# Designing a nanobody against a Bacteroidota PIN domain-containing protein

Target: MKQVLFDTNIILDIALNRKPFFDLSAKLFELIDRKKIKAHVTASTITDIYYIAKKDRGNEIAIQFILNLLEIVEVLGVDKNVIIAAINMELNDFEDAVQVSAARSNEIATIITRNKPDFTKSGLDVFTPAEFIESLK

Starting nanobody, numbered sequentially along the chain: QVQLVESGGGLVQAGGSLRLSCAASRSTHLLSKMGWYRQAPGKQRELVADITRKGSTNYADSVKGRFTIARDNAKNTAYLQMNSLKPEDTAVYYCNAKGLFNPDDELWGQGTQVTVSS

The predicted pose of the binder on its target:
Amino acid sequence: MKQVLFDTNIILDIALNRKPFFDLSAKLFELIDRKKIKAHVTASTITDIYYIAKKDRGNEIAIQFILNLLEIVEVLGVDKNVIIAAINMELNDFEDAVQVSAARSNEIATIITRNKPDFTKSGLDVFTPAEFIESLK
Amino acid sequence: QVQLVESGGGLVQAGGSLRLSCAASRSTHLLSKMGWYRQAPGKQRELVADITRKGSTNYADSVKGRFTIARDNAKNTAYLQMNSLKPEDTAVYYCNAKGLFNPDDELWGQGTQVTVSS
Repeated sequence: MKQVLFDTNIILDIALNRKPFFDLSAKLFELIDRKKIKAHVTASTITDIYYIAKKDRGNEIAIQFILNLLEIVEVLGVDKNVIIAAINMELNDFEDAVQVSAARSNEIATIITRNKPDFTKSGLDVFTPAEFIESLK
Repeated sequence: QVQLVESGGGLVQAGGSLRLSCAASRSTHLLSKMGWYRQAPGKQRELVADITRKGSTNYADSVKGRFTIARDNAKNTAYLQMNSLKPEDTAVYYCNAKGLFNPDDELWGQGTQVTVSS
């Protein structure tokens, strides 16, 4: 079972019903149900999703979404060592660096994201949802 | 569009058994709670059983101990094992499900007839 990190936007595409990306994210979640992958998000992704979903749909819906998400994905911790390692990375966005650092700390070598350029220097195997789904065929 | 497809209904003698299946027609949606409702002629549709993704079950009092609901998340399929069937169980059985992340994604099957004869 391959371990992967989902970038925050993979989750947001579902939470905010963002077409055409919603369908691709939904296929990734099907892979979890079929036990083809074990998916992870960072603790910081959870808080980002909360604030964005709350603004769009209110607190109760945002919390229920997170509770449902936690039944499907694993959550990677973000501790001092993860943050220090993230600061030392050559990524343009600090939040992206935290995600990469958390993945590396947990021996996860693959990230799925819609925006591959943000992760070019990550040292991880970087896929879009479509590329990843195709790679399993 | 995701559709629910029911199977397994039919005619059975009292005391007999049937197994209903309900599967999502496409595998691109995750379903949170799946279950069955039933509607006899002239009556309101009533919950029979449902099951969450975690496997927590809920049964109507009239079917407890006789019906068992189970679910296969990898196939997005729920099963209703109906044992010790009674004529009072005669109804159209409708599969129901909700999308995991969008509360507006409530889905209903077309219904399958279960007829229990004396």

All structures and binding effects described here are computed predictions, not measurements.

## The CDR loops

Problem: The starting nanobody, the first template, has no reliable pose to show what its residues touch. What do S27G in CDR1 and L100I and P103F in CDR3 do?

Solution: The predicted effect is neutral. The placement remains uncertain, so no contacts can be assigned, and the template stays.

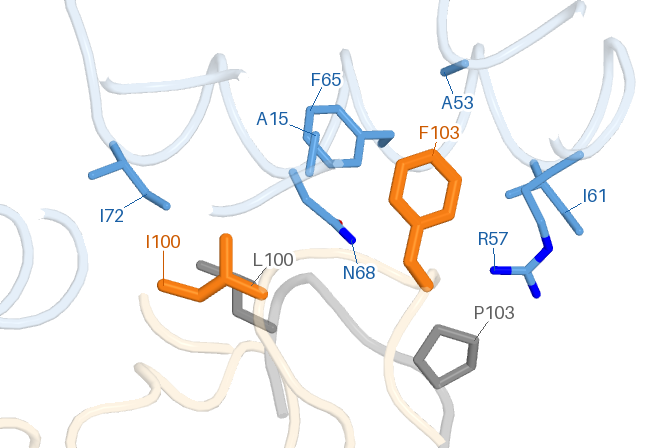
L100I and P103F near target I61, F65 and N68, with old side chains gray, new ones orange and target residues blue. In every panel, a dashed line is a polar contact in that particular model; the description keeps to bonds found in a majority of the models.

Problem: What happens when L100I is paired with S27P, again at positions with no known contacts?

Solution: This design ranks about the same and is set aside. Proline restricts a backbone where glycine loosens it, but neither design settles into a dependable pose.

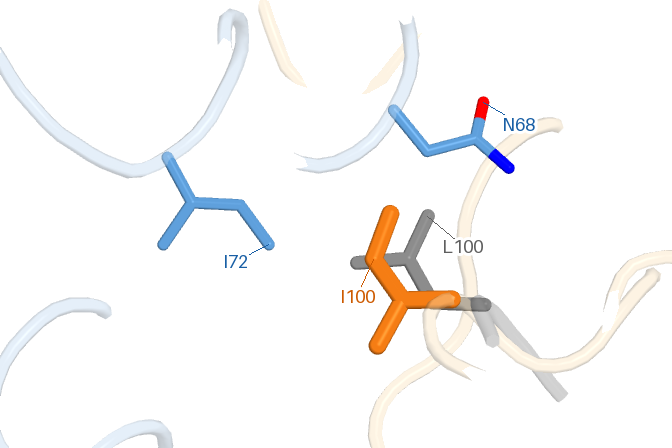
L100I with target N68 and I72.

Problem: Binder T28 in CDR1 and K54 in CDR2 also lack established partners. How do T28D and K54N fare?

Solution: The design ranks better and becomes the template. A credible pose emerges, with binder D28 forming a salt bridge to target K27, though close to the like-charged target E30. Binder N54 makes no lasting contact. The bridge may help position CDR1, but the two mutations are not tested separately.

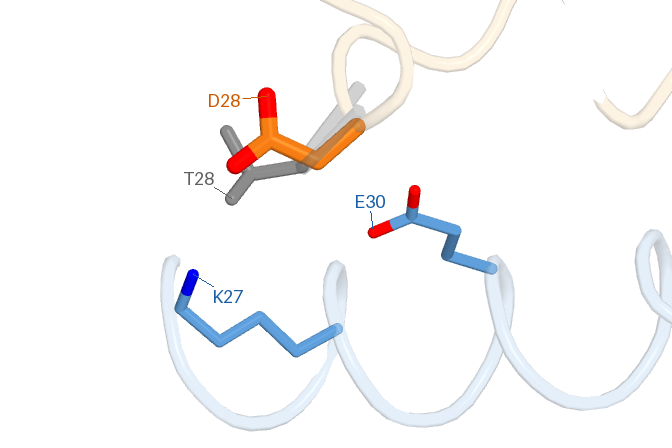
T28D with target K27 and E30.

## The salt bridges and their neighbors

Problem: Binder R53 in CDR2 forms a salt bridge with target D33, while binder L100 rests against target N68 and hydrogen-bonds to it through the backbone. What follows from R53S and L100Q?

Solution: Predicted affinity decreases sharply, and the template is kept. The pose becomes unreliable. Serine cannot replace arginine's charge or reach, and glutamine makes a hydrophobic position polar, so either could be responsible.

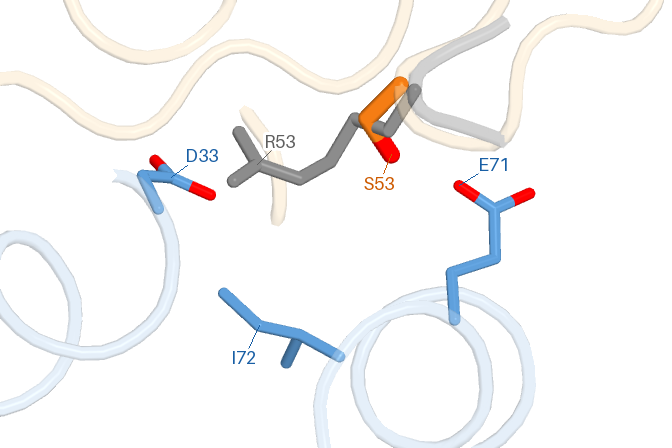
R53S, laid onto the template's pose, with target D33, E71 and I72.

Problem: Binder L30 in CDR1 touches target F29, and binder D104 in CDR3 pairs with the positive target R57. What is the effect of L30M and D104P?

Solution: The design ranks worse and is dropped. It has no trustworthy placement. Proline removes the charge needed for the salt bridge, a plausible cause, although the more flexible methionine may contribute.

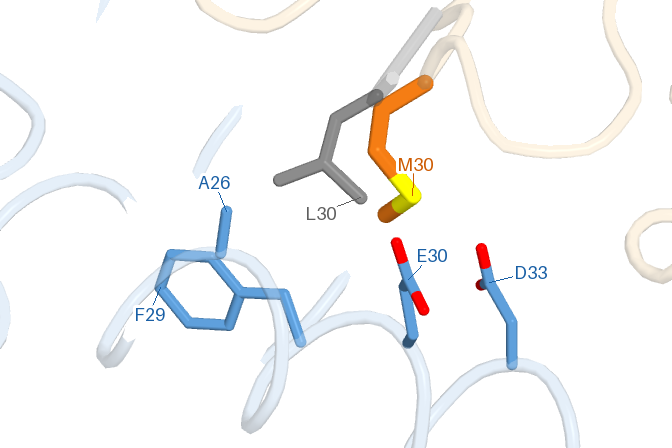
L30M with target A26, F29, E30 and D33.

## The hydrophobic patch around target F29

Problem: Binder N54 has no stable partner, whereas binder F101 in CDR3 nestles among target I14, F29, F65, N68 and L69. What do N54K and F101W bring?

Solution: The pair is predicted to be strongly advantageous and gives the new template. Binder W101 keeps all those neighbors and reaches target I72. The restored binder K54 lies against target E71, and binder L30 now touches target E30. A larger ring covering more hydrophobic surface and a lysine beside an acid could both help.

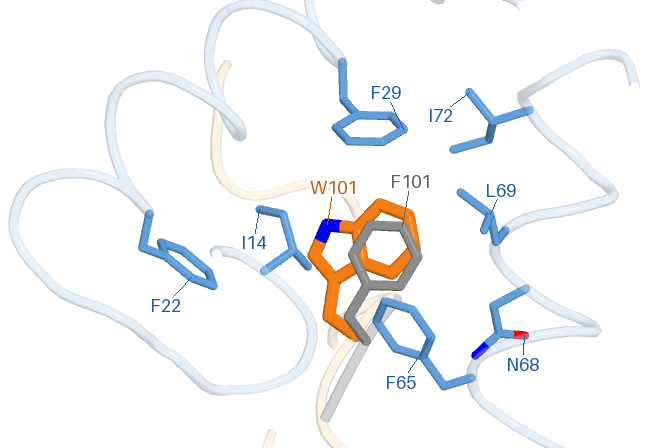
F101W with target I14, F29, F65, N68, L69 and I72.

Problem: Binder L30 contacts target F29, E30 and D33, binder S56 in CDR2 has no steady partner, and binder W101 covers the patch. How does a design with L30F, S56R and W101F compare?

Solution: It is predicted to bind much more weakly, so the template stands. Binder F30 trades target D33 for A26, binder R56 finds no partner, and binder F101 retains only target I14, F29 and F65. The hydrogen bond from binder S27 to target E30 disappears. These losses may outweigh new CDR3 contacts with target R57 and Q64.

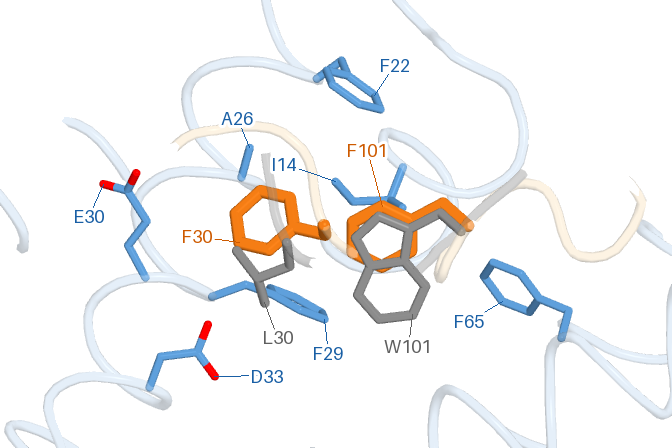
W101F and L30F with target I14, A26, F29, E30 and F65.

Problem: What if L30F, beside target F29, comes with D104E, at the salt bridge to target R57?

Solution: The predicted effect is strongly negative, and neither mutation is kept. Binder E104 preserves the bridge, and new hydrogen bonds form to target R57 and E71. However, binder F30 again swaps target D33 for A26, and binder S27 loses its bond to target E30. CDR1 may accommodate the ring poorly in this setting.

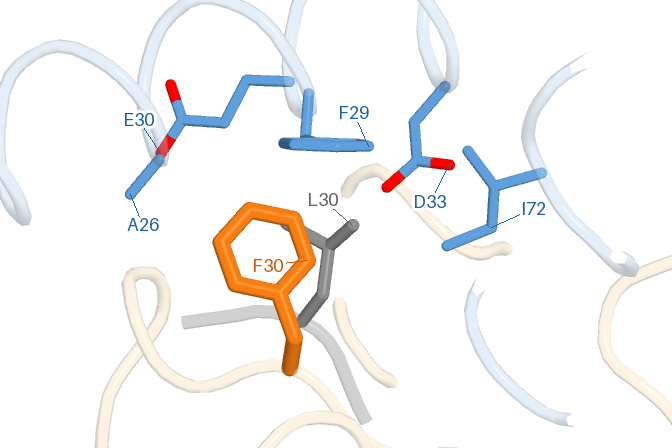
L30F with target A26, F29, E30 and D33.

Problem: How do L30F, next to target F29, and S56R, at a position without steady contacts, perform with binder W101 in place?

Solution: This design ranks far worse and is discarded. Binder F30 makes the same exchange, R56 stays unengaged and S27 again loses its hydrogen bond. Added contacts from binder K54 to target E71 and binder P103 to target Q64 and F65 do not appear to compensate. Keeping tryptophan is therefore not enough to rescue this pair.

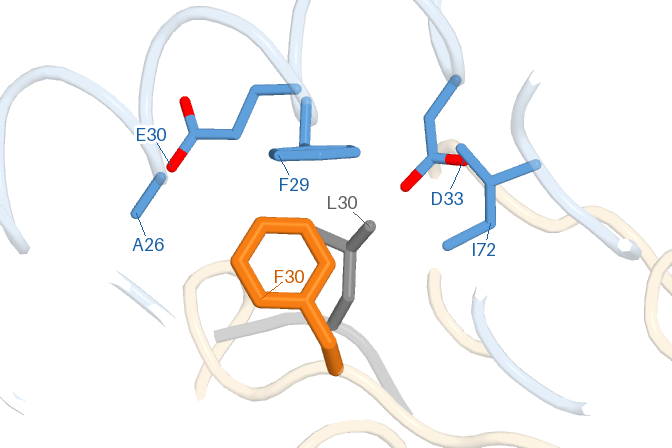
L30F with target A26, F29, E30, D33 and I72.

Problem: Binder H29 in CDR1 makes no sustained contact, while binder W101 spans the patch from target I14 to I72. What comes of H29Y and W101F?

Solution: Predicted affinity decreases greatly, leaving the template unchanged. Binder Y29 has no steady partner either. Binder F101 gives up target N68 and I72, and binder L30 loses target E30, although binder P103 gains target Q64. The smaller ring may leave the patch underfilled.

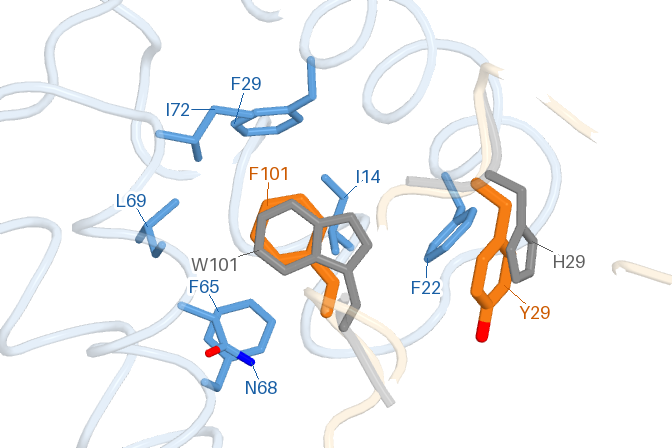
W101F and H29Y with target I14, F29, F65, N68, L69 and I72.

Problem: What happens when H29Y, L30F and W101F come together, changing the unengaged histidine and both residues that touch target F29?

Solution: The combination is predicted to bind more tightly and becomes the template. Binder F30 reaches target I14 as well as A26, F29 and E30, while binder F101 meets target I14, A15, F29 and F65. Backbone hydrogen bonds appear from binder R53 to target E71 and binder G99 to target N68, though binder D28 now sits near the like-charged target D23.

Only L30F separates this design from the previous one, so it is beneficial alongside Y29 and F101. The two phenylalanines may fit the patch jointly. Yet they ranked far worse with binder H29 and R56, and the contacts do not explain this difference in surroundings, since Y29 still has no steady partner.

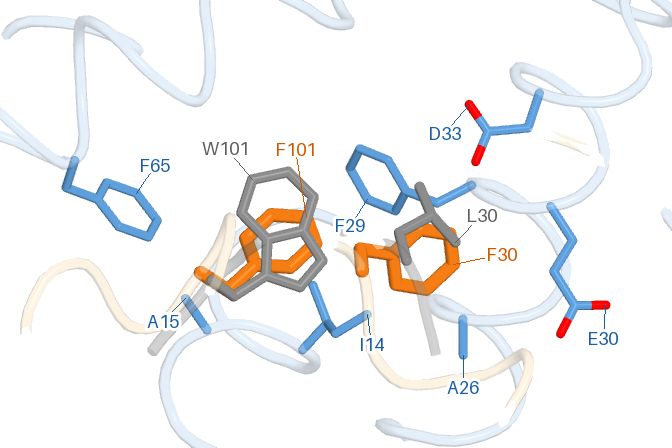
W101F and L30F with target I14, A15, A26, F29, E30 and F65.

Problem: Binder D28 lies near target D23, and binder F30 contacts target I14, A26, F29 and E30. What do D28E and F30P do?

Solution: They are predicted to be highly damaging and are not adopted. Binder E28 presses against target E30, another acid, and binder P30 makes no stable contact. Other contacts with target E71, N68 and A15 are lost. Both charge repulsion and removal of the ring are likely contributors.

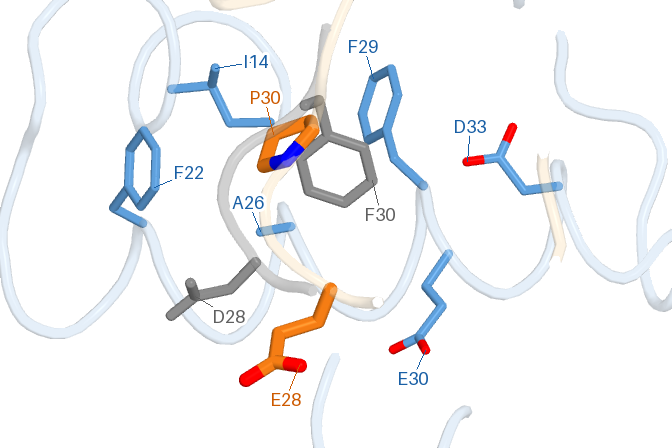
F30P and D28E with target I14, A26, F29, E30 and D33.

## CDR2 and CDR3 around the patch

Problem: Binder R53 bridges to target D33 and engages target E71, while binder P103 rests on target I61, Q64 and F65. How do R53N and P103Q fare?

Solution: The design ranks far worse, so the template remains. No reliable pose is found. Asparagine cannot form the salt bridge, and glutamine lacks proline's rigid, nonpolar ring, so either change could unsettle the interface.

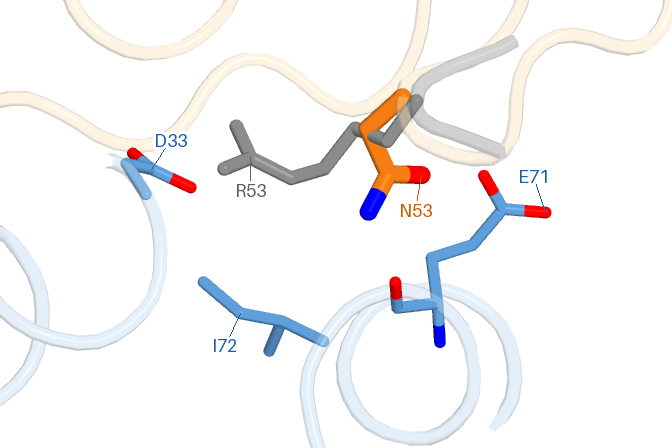
R53N, laid onto the template's pose, with target D33, E71 and I72.

Problem: What about R53Y, at that same site beside target D33 and E71, with F101Y, where the ring meets target I14, A15, F29 and F65?

Solution: Much weaker binding is predicted, and this pair is also dropped. The placement is again uncertain. Position 53 loses its charge, while position 101 brings a hydroxyl to a nonpolar patch, and both may be costly.

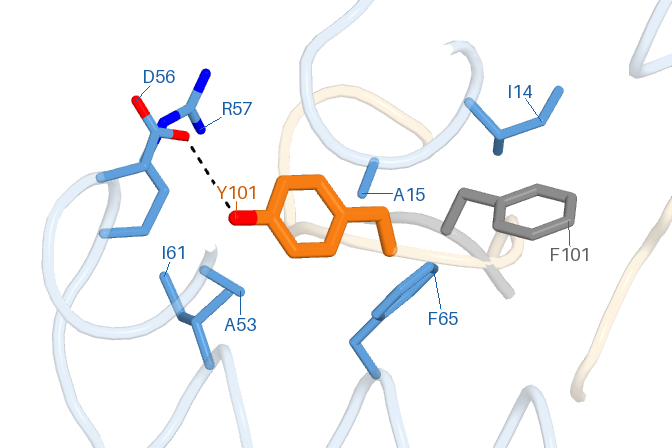
F101Y with target I14, A15, R57, I61 and F65.

Problem: Binder F30 sits against target I14, A26, F29 and E30, and binder L100 touches target N68 and I72. What results from F30V and L100Y?

Solution: The predicted effect is large and negative, and the template is retained. Binder V30 reaches only target A26 and F29. Binder Y100 adds contact with target F29 and hydrogen bonds to target N68 and E71, but the pose shifts. Binder R53 loses target E71, and framework N73 loses target D33. Shrinking one side chain while enlarging another probably upsets the fit.

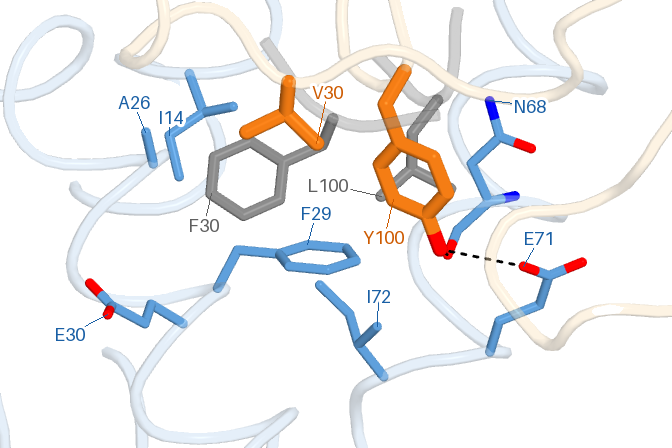
L100Y and F30V with target I14, A26, F29, N68, E71 and I72.

## What the target wants from a binder

The best design carries T28D, H29Y and L30F, with K54 and F101 back as they began. It ranks far better than the start and has a confidently predicted interface.

Its sequence: QVQLVESGGGLVQAGGSLRLSCAASRSDYFLSKMGWYRQAPGKQRELVADITRKGSTNYADSVKGRFTIARDNAKNTAYLQMNSLKPEDTAVYYCNAKGLFNPDDELWGQGTQVTVSS

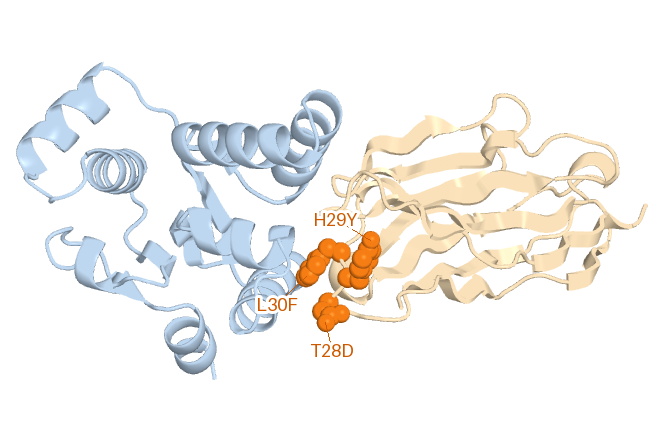
The whole final complex, with the target pale blue, the binder pale orange and side chains that differ from the start as orange spheres.

The predictions favor hydrophobic rings on the patch around target I14, F29 and F65. Binder F30 and F101 supply them when accompanied by Y29, while L30 with W101 is a lower-ranked alternative. Binder L100 and P103 extend the nonpolar contact toward target I72 and I61.

At the edges, the predictions favor complementary charges: binder R53 opposite target D33, D104 opposite target R57, and K54 beside target E71. Binder S27 offers a small hydrogen-bond donor to target E30.

They disfavor designs that remove either salt bridge, put proline or valine at binder position 30, or replace binder L100 with glutamine or tyrosine. Each of these changes came with another mutation, so the combinations are better established than any single residue's role.